Interviewer: The target is a toxin from Flavobacteriaceae, possibly a single domain of it, and the site is a mostly helical surface. The binder is a nanobody.

Target: MISGYTLSQEADDEIEDIFEYGEHKFGTSKAIEYLIGMNNHFEAIAKNPDIGKERKEIKDGLFSFPYVSHIIFYRKMDGYVRIIRVLYGGRDLIKFLF

Starting nanobody: EVQLVESGGGVVQPGGSLRLSCAASGFSISDYDMYWYRQAAGIERELIASILPSGKTFYVDSVKGRFTISRDNSENTMYLQMNSLRAEDTGLYYCARRAAPRVDNIAPFDYWGQGTLVTVSS

Modelled complex:
Amino acid sequence: MISGYTLSQEADDEIEDIFEYGEHKFGTSKAIEYLIGMNNHFEAIAKNPDIGKERKEIKDGLFSFPYVSHIIFYRKMDGYVRIIRVLYGGRDLIKFLF
Amino acid sequence: EVQLVESGGGVVQPGGSLRLSCAASGFSISDYDMYWYRQAAGIERELIASILPSGKTFYVDSVKGRFTISRDNSENTMYLQMNSLRAEDTGLYYCARRAAPRVDNIAPFDYWGQGTLVTVSS
């Protein structure tokens, strides 16, 4: 299925790191399951970009939506969404966003 | 043709060390996710460690702190330094290549070497 989203390079790299961490910590099956759920969330955001929380305190036009232990950061574009970052929720978000 | 050839296995005492090598041909190891797996008798192959194109490394808990994965891009060779070896580390060690997982395609292809045997015994 073609989704109405794109991934930044940073998000793509973060997703690979998340998969590798999960594979080594929880096993391949759990890591795959986590990525499938993440893709489903990206597609849901693309279908209804307003489900996220606007994060003007971080940057104008930035939105967030939680996925399990992570937070998906995205921007609304003309006809699609761009996934900017996928960050673990316990991190100092200002440090990694700026 | 993609080939992976492991070497460096042998017999060591508990507490000893070994360094395994995985020589790659047919591709550049700096462009792919590279892995070490091991297989003890009667058990499925288990993931040990990986190194990504970025140089980031990942380890399973049972080897973390004892094993170090690394690579030499100029020799197109990946390594596994194994320290503080234990009897349960005995097995056939394989290197493997896998395409980076993607959220829209998560069935990566693997290429495997033939394995190098590590025996930890007193």
């Amino acid at each position: 299925m073609i989704s109405g989203y794109t991934l930044s390079q940073e998000a793509d790299d973060e997703i690979e790191d998340i998969f590798e961490y999960g594979e080594h910590k929880f096993g391949t099956s759990k890591a795959i399951e986590y990525l499938i759920g993440m893709n489903n969330h990206f597609e849901a955001i693309a279908k209804n970009p307003d489900i996220g929380k606007e994060r003007k305190e971080i940057k104008d036009g930035l939105f967030s939506f939680p996925y399990v232990s992570h937070i998906i950061f995205y921007r609304k574009m003309d006809g699609y969404v761009r996934i900017i970052r996928v960050l673990y929720g316990g991190r100092d978000l200002i440090k990694f966003l700026f | 043709e993609v080939q992976l050839v492991e070497s460096g296995g042998g017999v060591v005492q508990p507490g000893g060390s070994l360094r395994l090598s995985c020589a790659a041909s047919g591709f550049s190891i700096s462009d792919y996710d590279m892995y070490w797996y091991r297989q003890a008798a009667g058990i499925e192959r288990e993931l040990i460690a990986s190194i990504l194109p970025s140089g980031k490394t990942f380890y399973v808990d049972s080897v973390k702190g004892r094993f170090t994965i690394s690579r030499d891009n100029s020799e197109n060779t990946m390594y596994l330094q194994m320290n503080s070896l234990r009897a349960e580390d005995t097995g056939l060690y394989y290197c493997a290549r896998r395409a980076a997982p993607r959220v829209d395609n998560i069935a990566p292809f693997d290429y495997w070497g033939q394995g190098t045997l590590v025996t930890v015994s007193s």

What does the site offer?

Designer: An acidic stretch, including target E16, D17, E20 and E23, lies beside hydrophobic F19, L35 and F42. Numbering is sequential along each chain, with no antibody scheme. Every structure and outcome here is computed, and none is measured.

Interviewer: Binder Y35 hydrogen-bonds to target E20 and rests against it. What does Y35T do?

Designer: It underperforms in silico, with no reliable binding arrangement. Threonine is probably too short to reach E20.

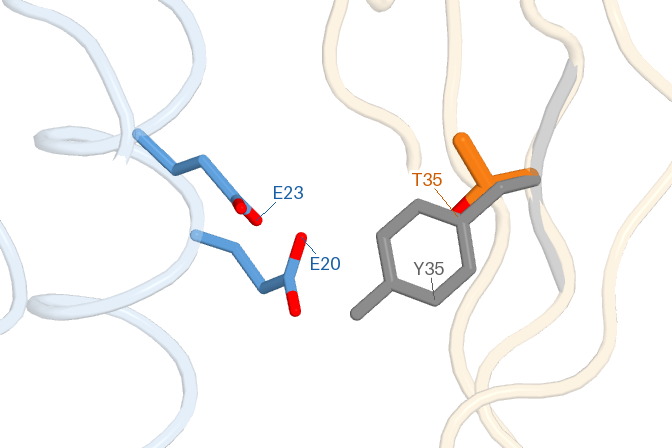
Y35T on the earlier pose near target E20 and E23, with the old side chain gray, the new one orange and target residues blue. In every panel, a dashed line is a polar contact in that particular model; some don't hold up in repeat predictions, and the text doesn't count them.

Interviewer: And K56N, where lysine forms a salt bridge with target D17?

Designer: That is predicted to be damaging. The binder's placement becomes uncertain, perhaps because asparagine is both shorter and uncharged.

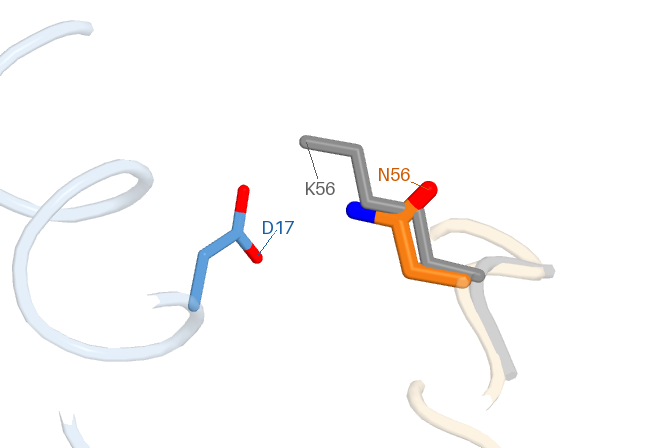
K56N on the earlier pose, beside target D17.

Interviewer: Binder L52 lies against target E16 and E20. How does L52Y fare?

Designer: This variant underperforms in silico and docks unconvincingly. The ring may be too bulky.

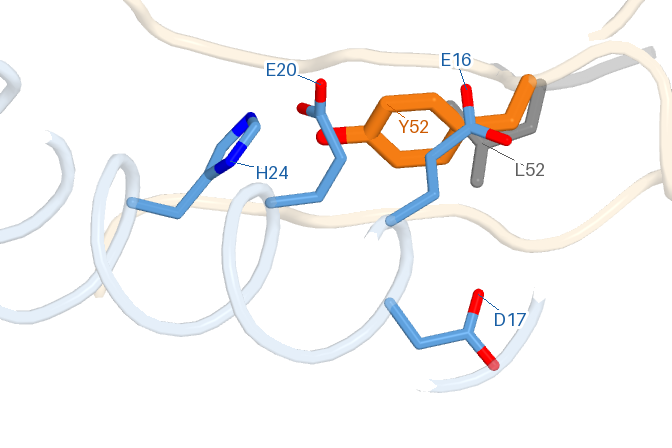
L52Y on the earlier pose, near target E16, D17, E20 and H24.

Interviewer: What about D33N+D104R? Binder D33 sits near target E16 and E20, while D104 has no stable partner.

Designer: The pair outperforms the start in silico and becomes the parent sequence, on which further substitutions are made. N33 hydrogen-bonds to target E20, and R104 pairs with D12 and makes a backbone hydrogen bond with E16. Elsewhere in the CDR3 loop, binder R102 gains salt bridges while P101 and V103 lose some packing. Less charge repulsion probably helps, though neither substitution can be credited alone.

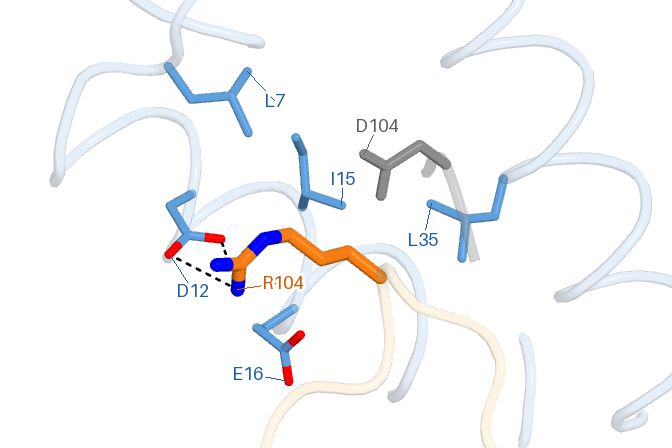
D104R on the new pose, near target L7, D12, I15, E16 and L35.

Interviewer: N33G removes the side chain now bonded to target E20. What follows?

Designer: It is predicted to be tolerated, without gain, so N33 stays. Glycine makes no lasting contact, but binder R98 picks up E20, which may compensate.

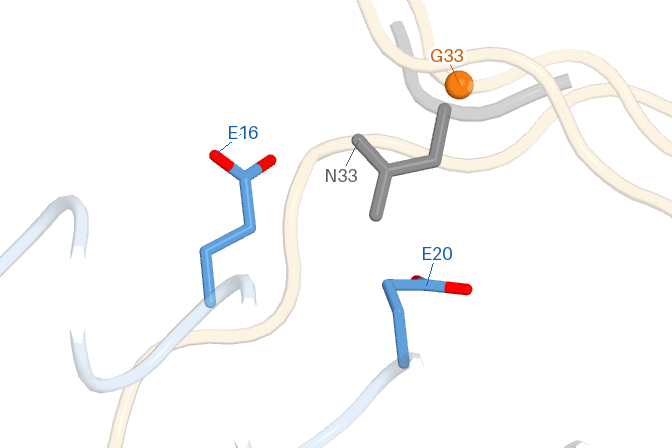
N33G near target E16 and E20.

Interviewer: Binder V103 currently touches target E16 and F19. And V103I?

Designer: The result is level in silico, and valine stays. Isoleucine keeps the same contacts, so its extra carbon seems to add little.

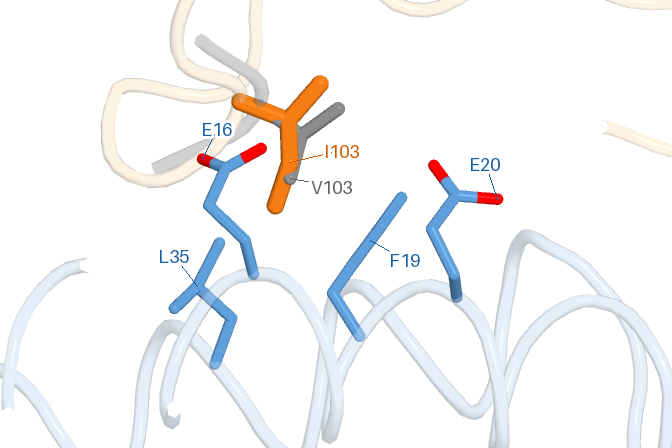
V103I near target E16, F19, E20 and L35.

Interviewer: What about N33P, again replacing the asparagine bonded to target E20?

Designer: It is predicted to be advantageous and joins the parent sequence. Proline has no steady partner, although binder R104 gains contacts with target E16 and L35. Since glycine brings no gain, proline may help by restraining the CDR1 loop.

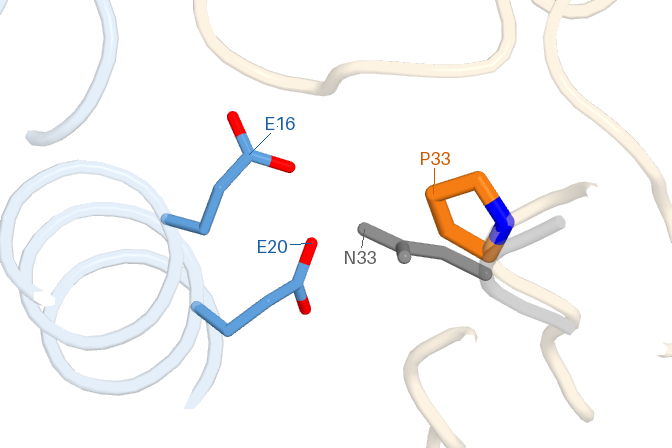
N33P near target E16 and E20.

Interviewer: Binder S50 hydrogen-bonds to target E20 and H24, and R102 pairs with target D12 and D13. What does S50Y+R102Y do?

Designer: It underperforms badly in silico, leaving no dependable pose. Crowding at 50 or lost charge at 102 could be responsible.

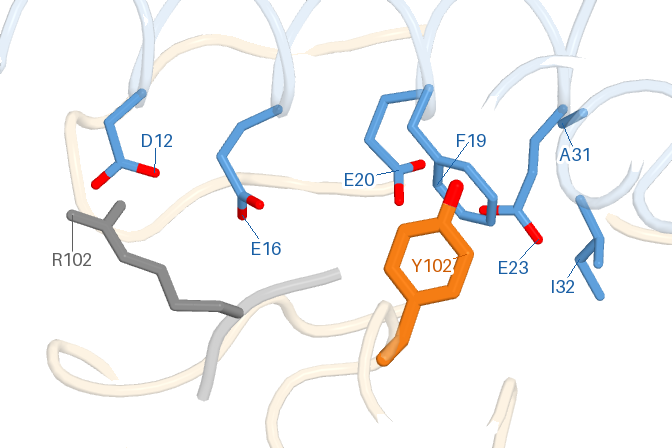
R102Y on the earlier pose, near target residues including D12, E16, F19 and E20.

Interviewer: And L52R+P101L? Binder L52 rests on target E16 and E20, while P101 only grazes E16.

Designer: Together they are predicted to be damaging. R52 forms salt bridges with target D17 and E20, and L101 reaches L35 and F42. However, the binder shifts, and its L47 and S50 lose contacts with target H24. Such losses may outweigh the gains.

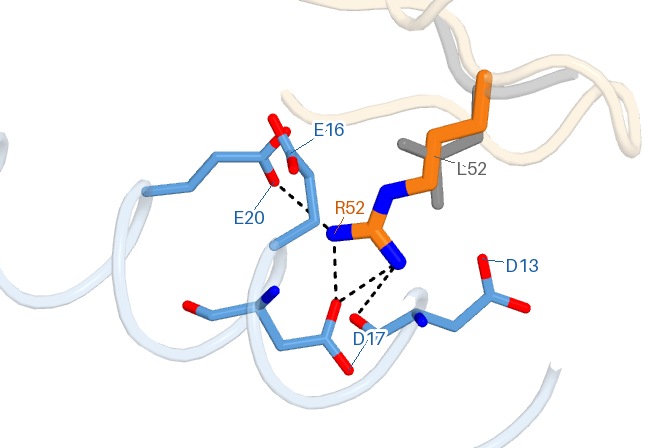
L52R on the new pose, near target D13, E16, D17 and E20.

Interviewer: How about P101I alone, at that glancing contact with target E16?

Designer: It outperforms the parent sequence in silico and is carried forward. Isoleucine lies against target E16, F19 and E20, and binder R98 gains F19 and E20, while R102 trades its salt bridges for one with E16. The larger hydrophobic side chain probably fills underused space.

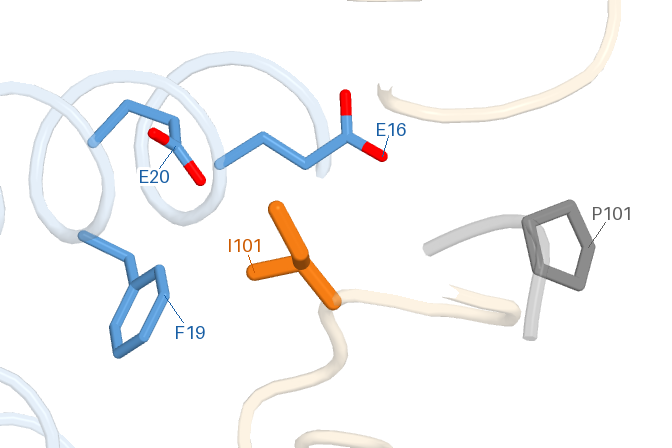
P101I on the new pose, near target E16, F19 and E20.

Interviewer: Binder R104 now lies against target Y5, hydrogen-bonds to it and pairs with E43. What does R104P do?

Designer: The substitution is predicted to be severely damaging. Proline touches only target N39, and binder V103 loses target M38. Arginine's reach and polar tip probably matter, and proline may also distort the loop.

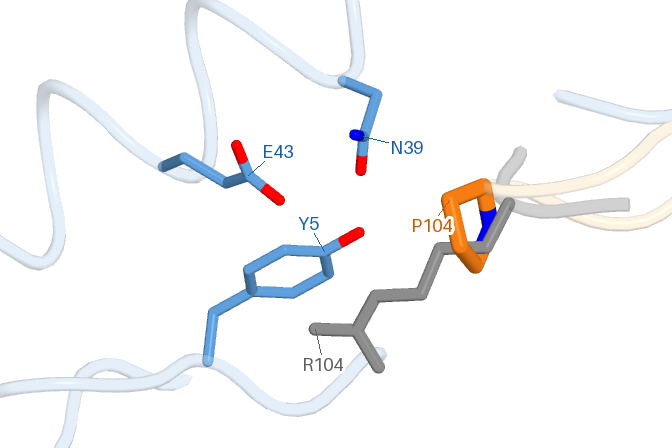
R104P near target Y5, N39 and E43.

Interviewer: Binder V103 now nestles among target I15, L35, M38, N39 and F42. And V103Y?

Designer: It underperforms by a wide margin in silico. Tyrosine meets target Y5, L7 and N39 instead, suggesting that it cannot fit the hydrophobic pocket.

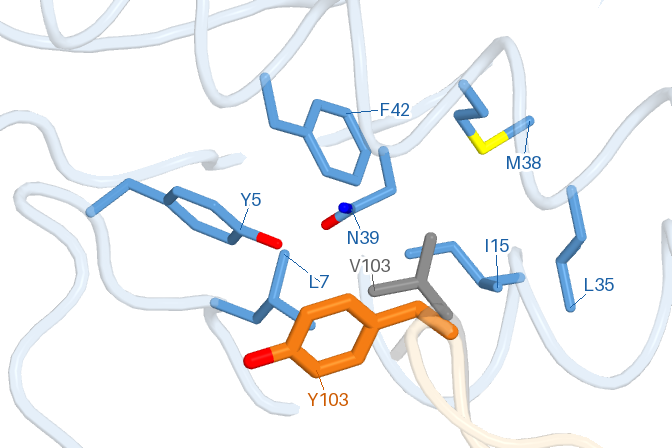
V103Y near target Y5, L7, I15, L35, M38, N39 and F42.

Interviewer: K56H+V103L changes both the lysine paired with target D17 and the valine in that pocket. What happens?

Designer: The combination is predicted to be tolerated, leaving the parent sequence unchanged. H56 hydrogen-bonds to target D17, and L103 keeps the pocket contacts and adds Y5, while backbone hydrogen bonds with target H24 are lost. Gains and losses may cancel.

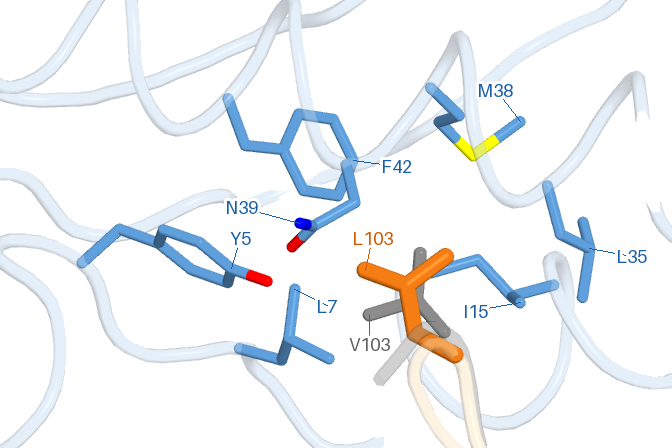
V103L near target Y5, L7, I15, L35, M38, N39 and F42.

Interviewer: What about L52R by itself, replacing the leucine against target E16 and E20?

Designer: It is predicted to be strongly damaging, with no credible placement. Despite the nearby acids, both arginine and tyrosine fare poorly here, so compact shape seems to matter more than charge.

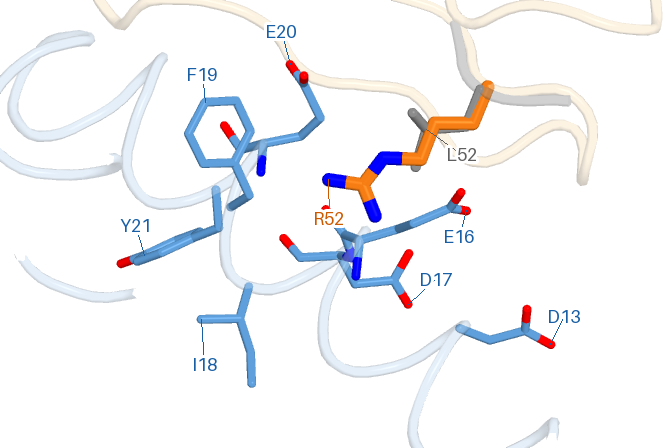
L52R on the earlier pose, near target residues including E16, D17 and E20.

Interviewer: Binder F109 has no consistent target contact. How does F109P fare?

Designer: This variant outperforms the parent sequence in silico and replaces it. Proline has no steady contact either, and binder R98 loses its bridge to target E20, so contacts don't explain the gain. An effect on CDR3 shape is possible.

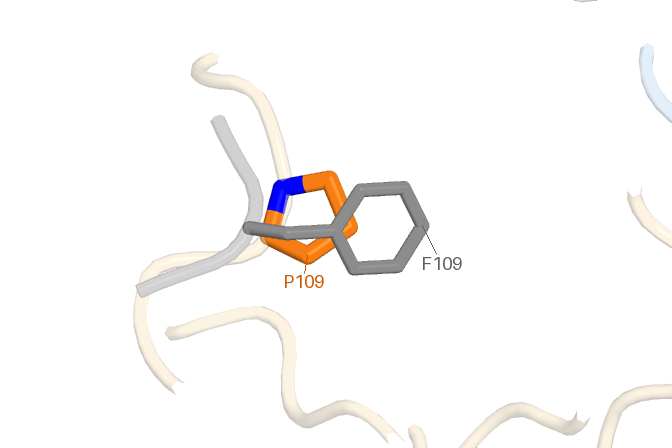
F109P, with no target residue close enough to draw.

Interviewer: Binder R98 leans on target F19 and pairs with E23. And R98S?

Designer: In silico it underperforms heavily, and no trustworthy pose emerges. Serine presumably supplies neither the packing nor the charge.

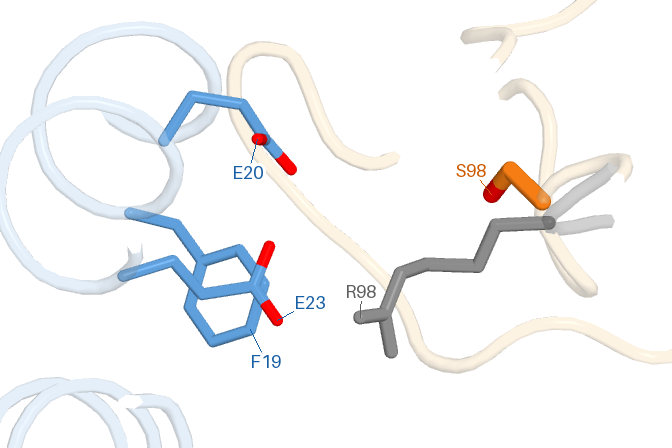
R98S on the earlier pose, near target F19, E20 and E23.

Interviewer: What about S50E+R104Q? Binder S50 bonds to target E20 and H24, and R104 to target Y5.

Designer: The pair is predicted to be very damaging, and the docking is uncertain. Glutamate may repel target E20, and glutamine may lose Y5, but their effects can't be separated.

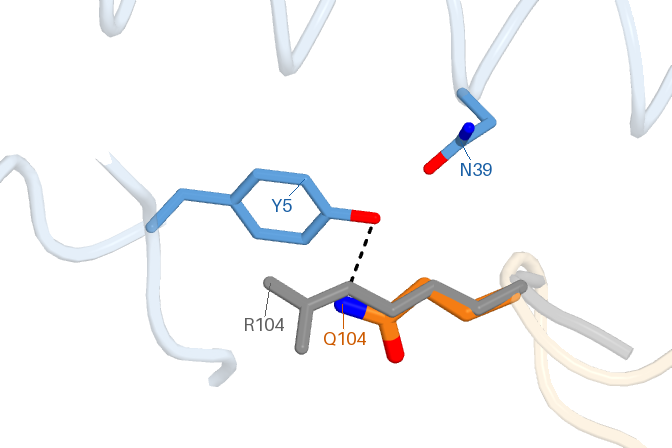
R104Q near target Y5 and N39.

Interviewer: Which design ranks highest overall?

Designer: The one carrying D33P+P101I+D104R+F109P. It far outperforms the start in silico, and its interface is predicted with confidence.

Its sequence: EVQLVESGGGVVQPGGSLRLSCAASGFSISDYPMYWYRQAAGIERELIASILPSGKTFYVDSVKGRFTISRDNSENTMYLQMNSLRAEDTGLYYCARRAAIRVRNIAPPDYWGQGTLVTVSS

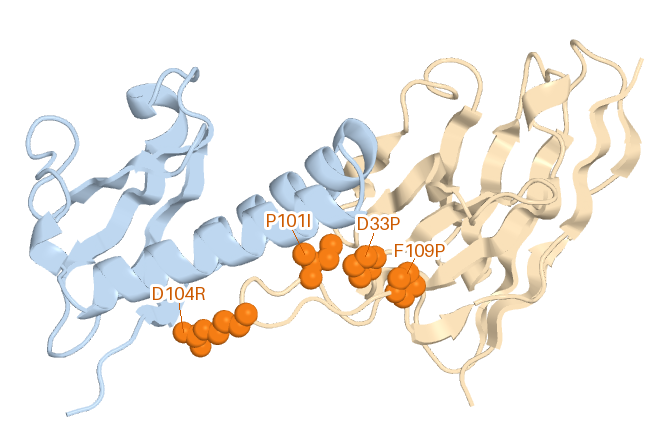
The whole final complex, with the target pale blue, the binder pale orange and side chains differing from the start as orange spheres.

Interviewer: What does this target want from a binder?

Designer: Along the target's acidic helix, the predictions favor binder Y35 and a small S50 for hydrogen bonds, L52 and I101 for packing, and R98 spanning target F19 and E23. Binder position 56 suits a partner for target D17, either lysine or possibly histidine. They also favor an aliphatic residue at binder 103 for the hydrophobic pocket, arginine at 104 against target Y5, and prolines at 33 and 109, which may shape the loops.

They disfavor tyrosine at 52 or 103, arginine at 52, and the shorter replacements at 35, 56, 98 and 104. On the less direct evidence of paired substitutions, they also argue against bulk at 50 and against acidic side chains facing the target's own acids.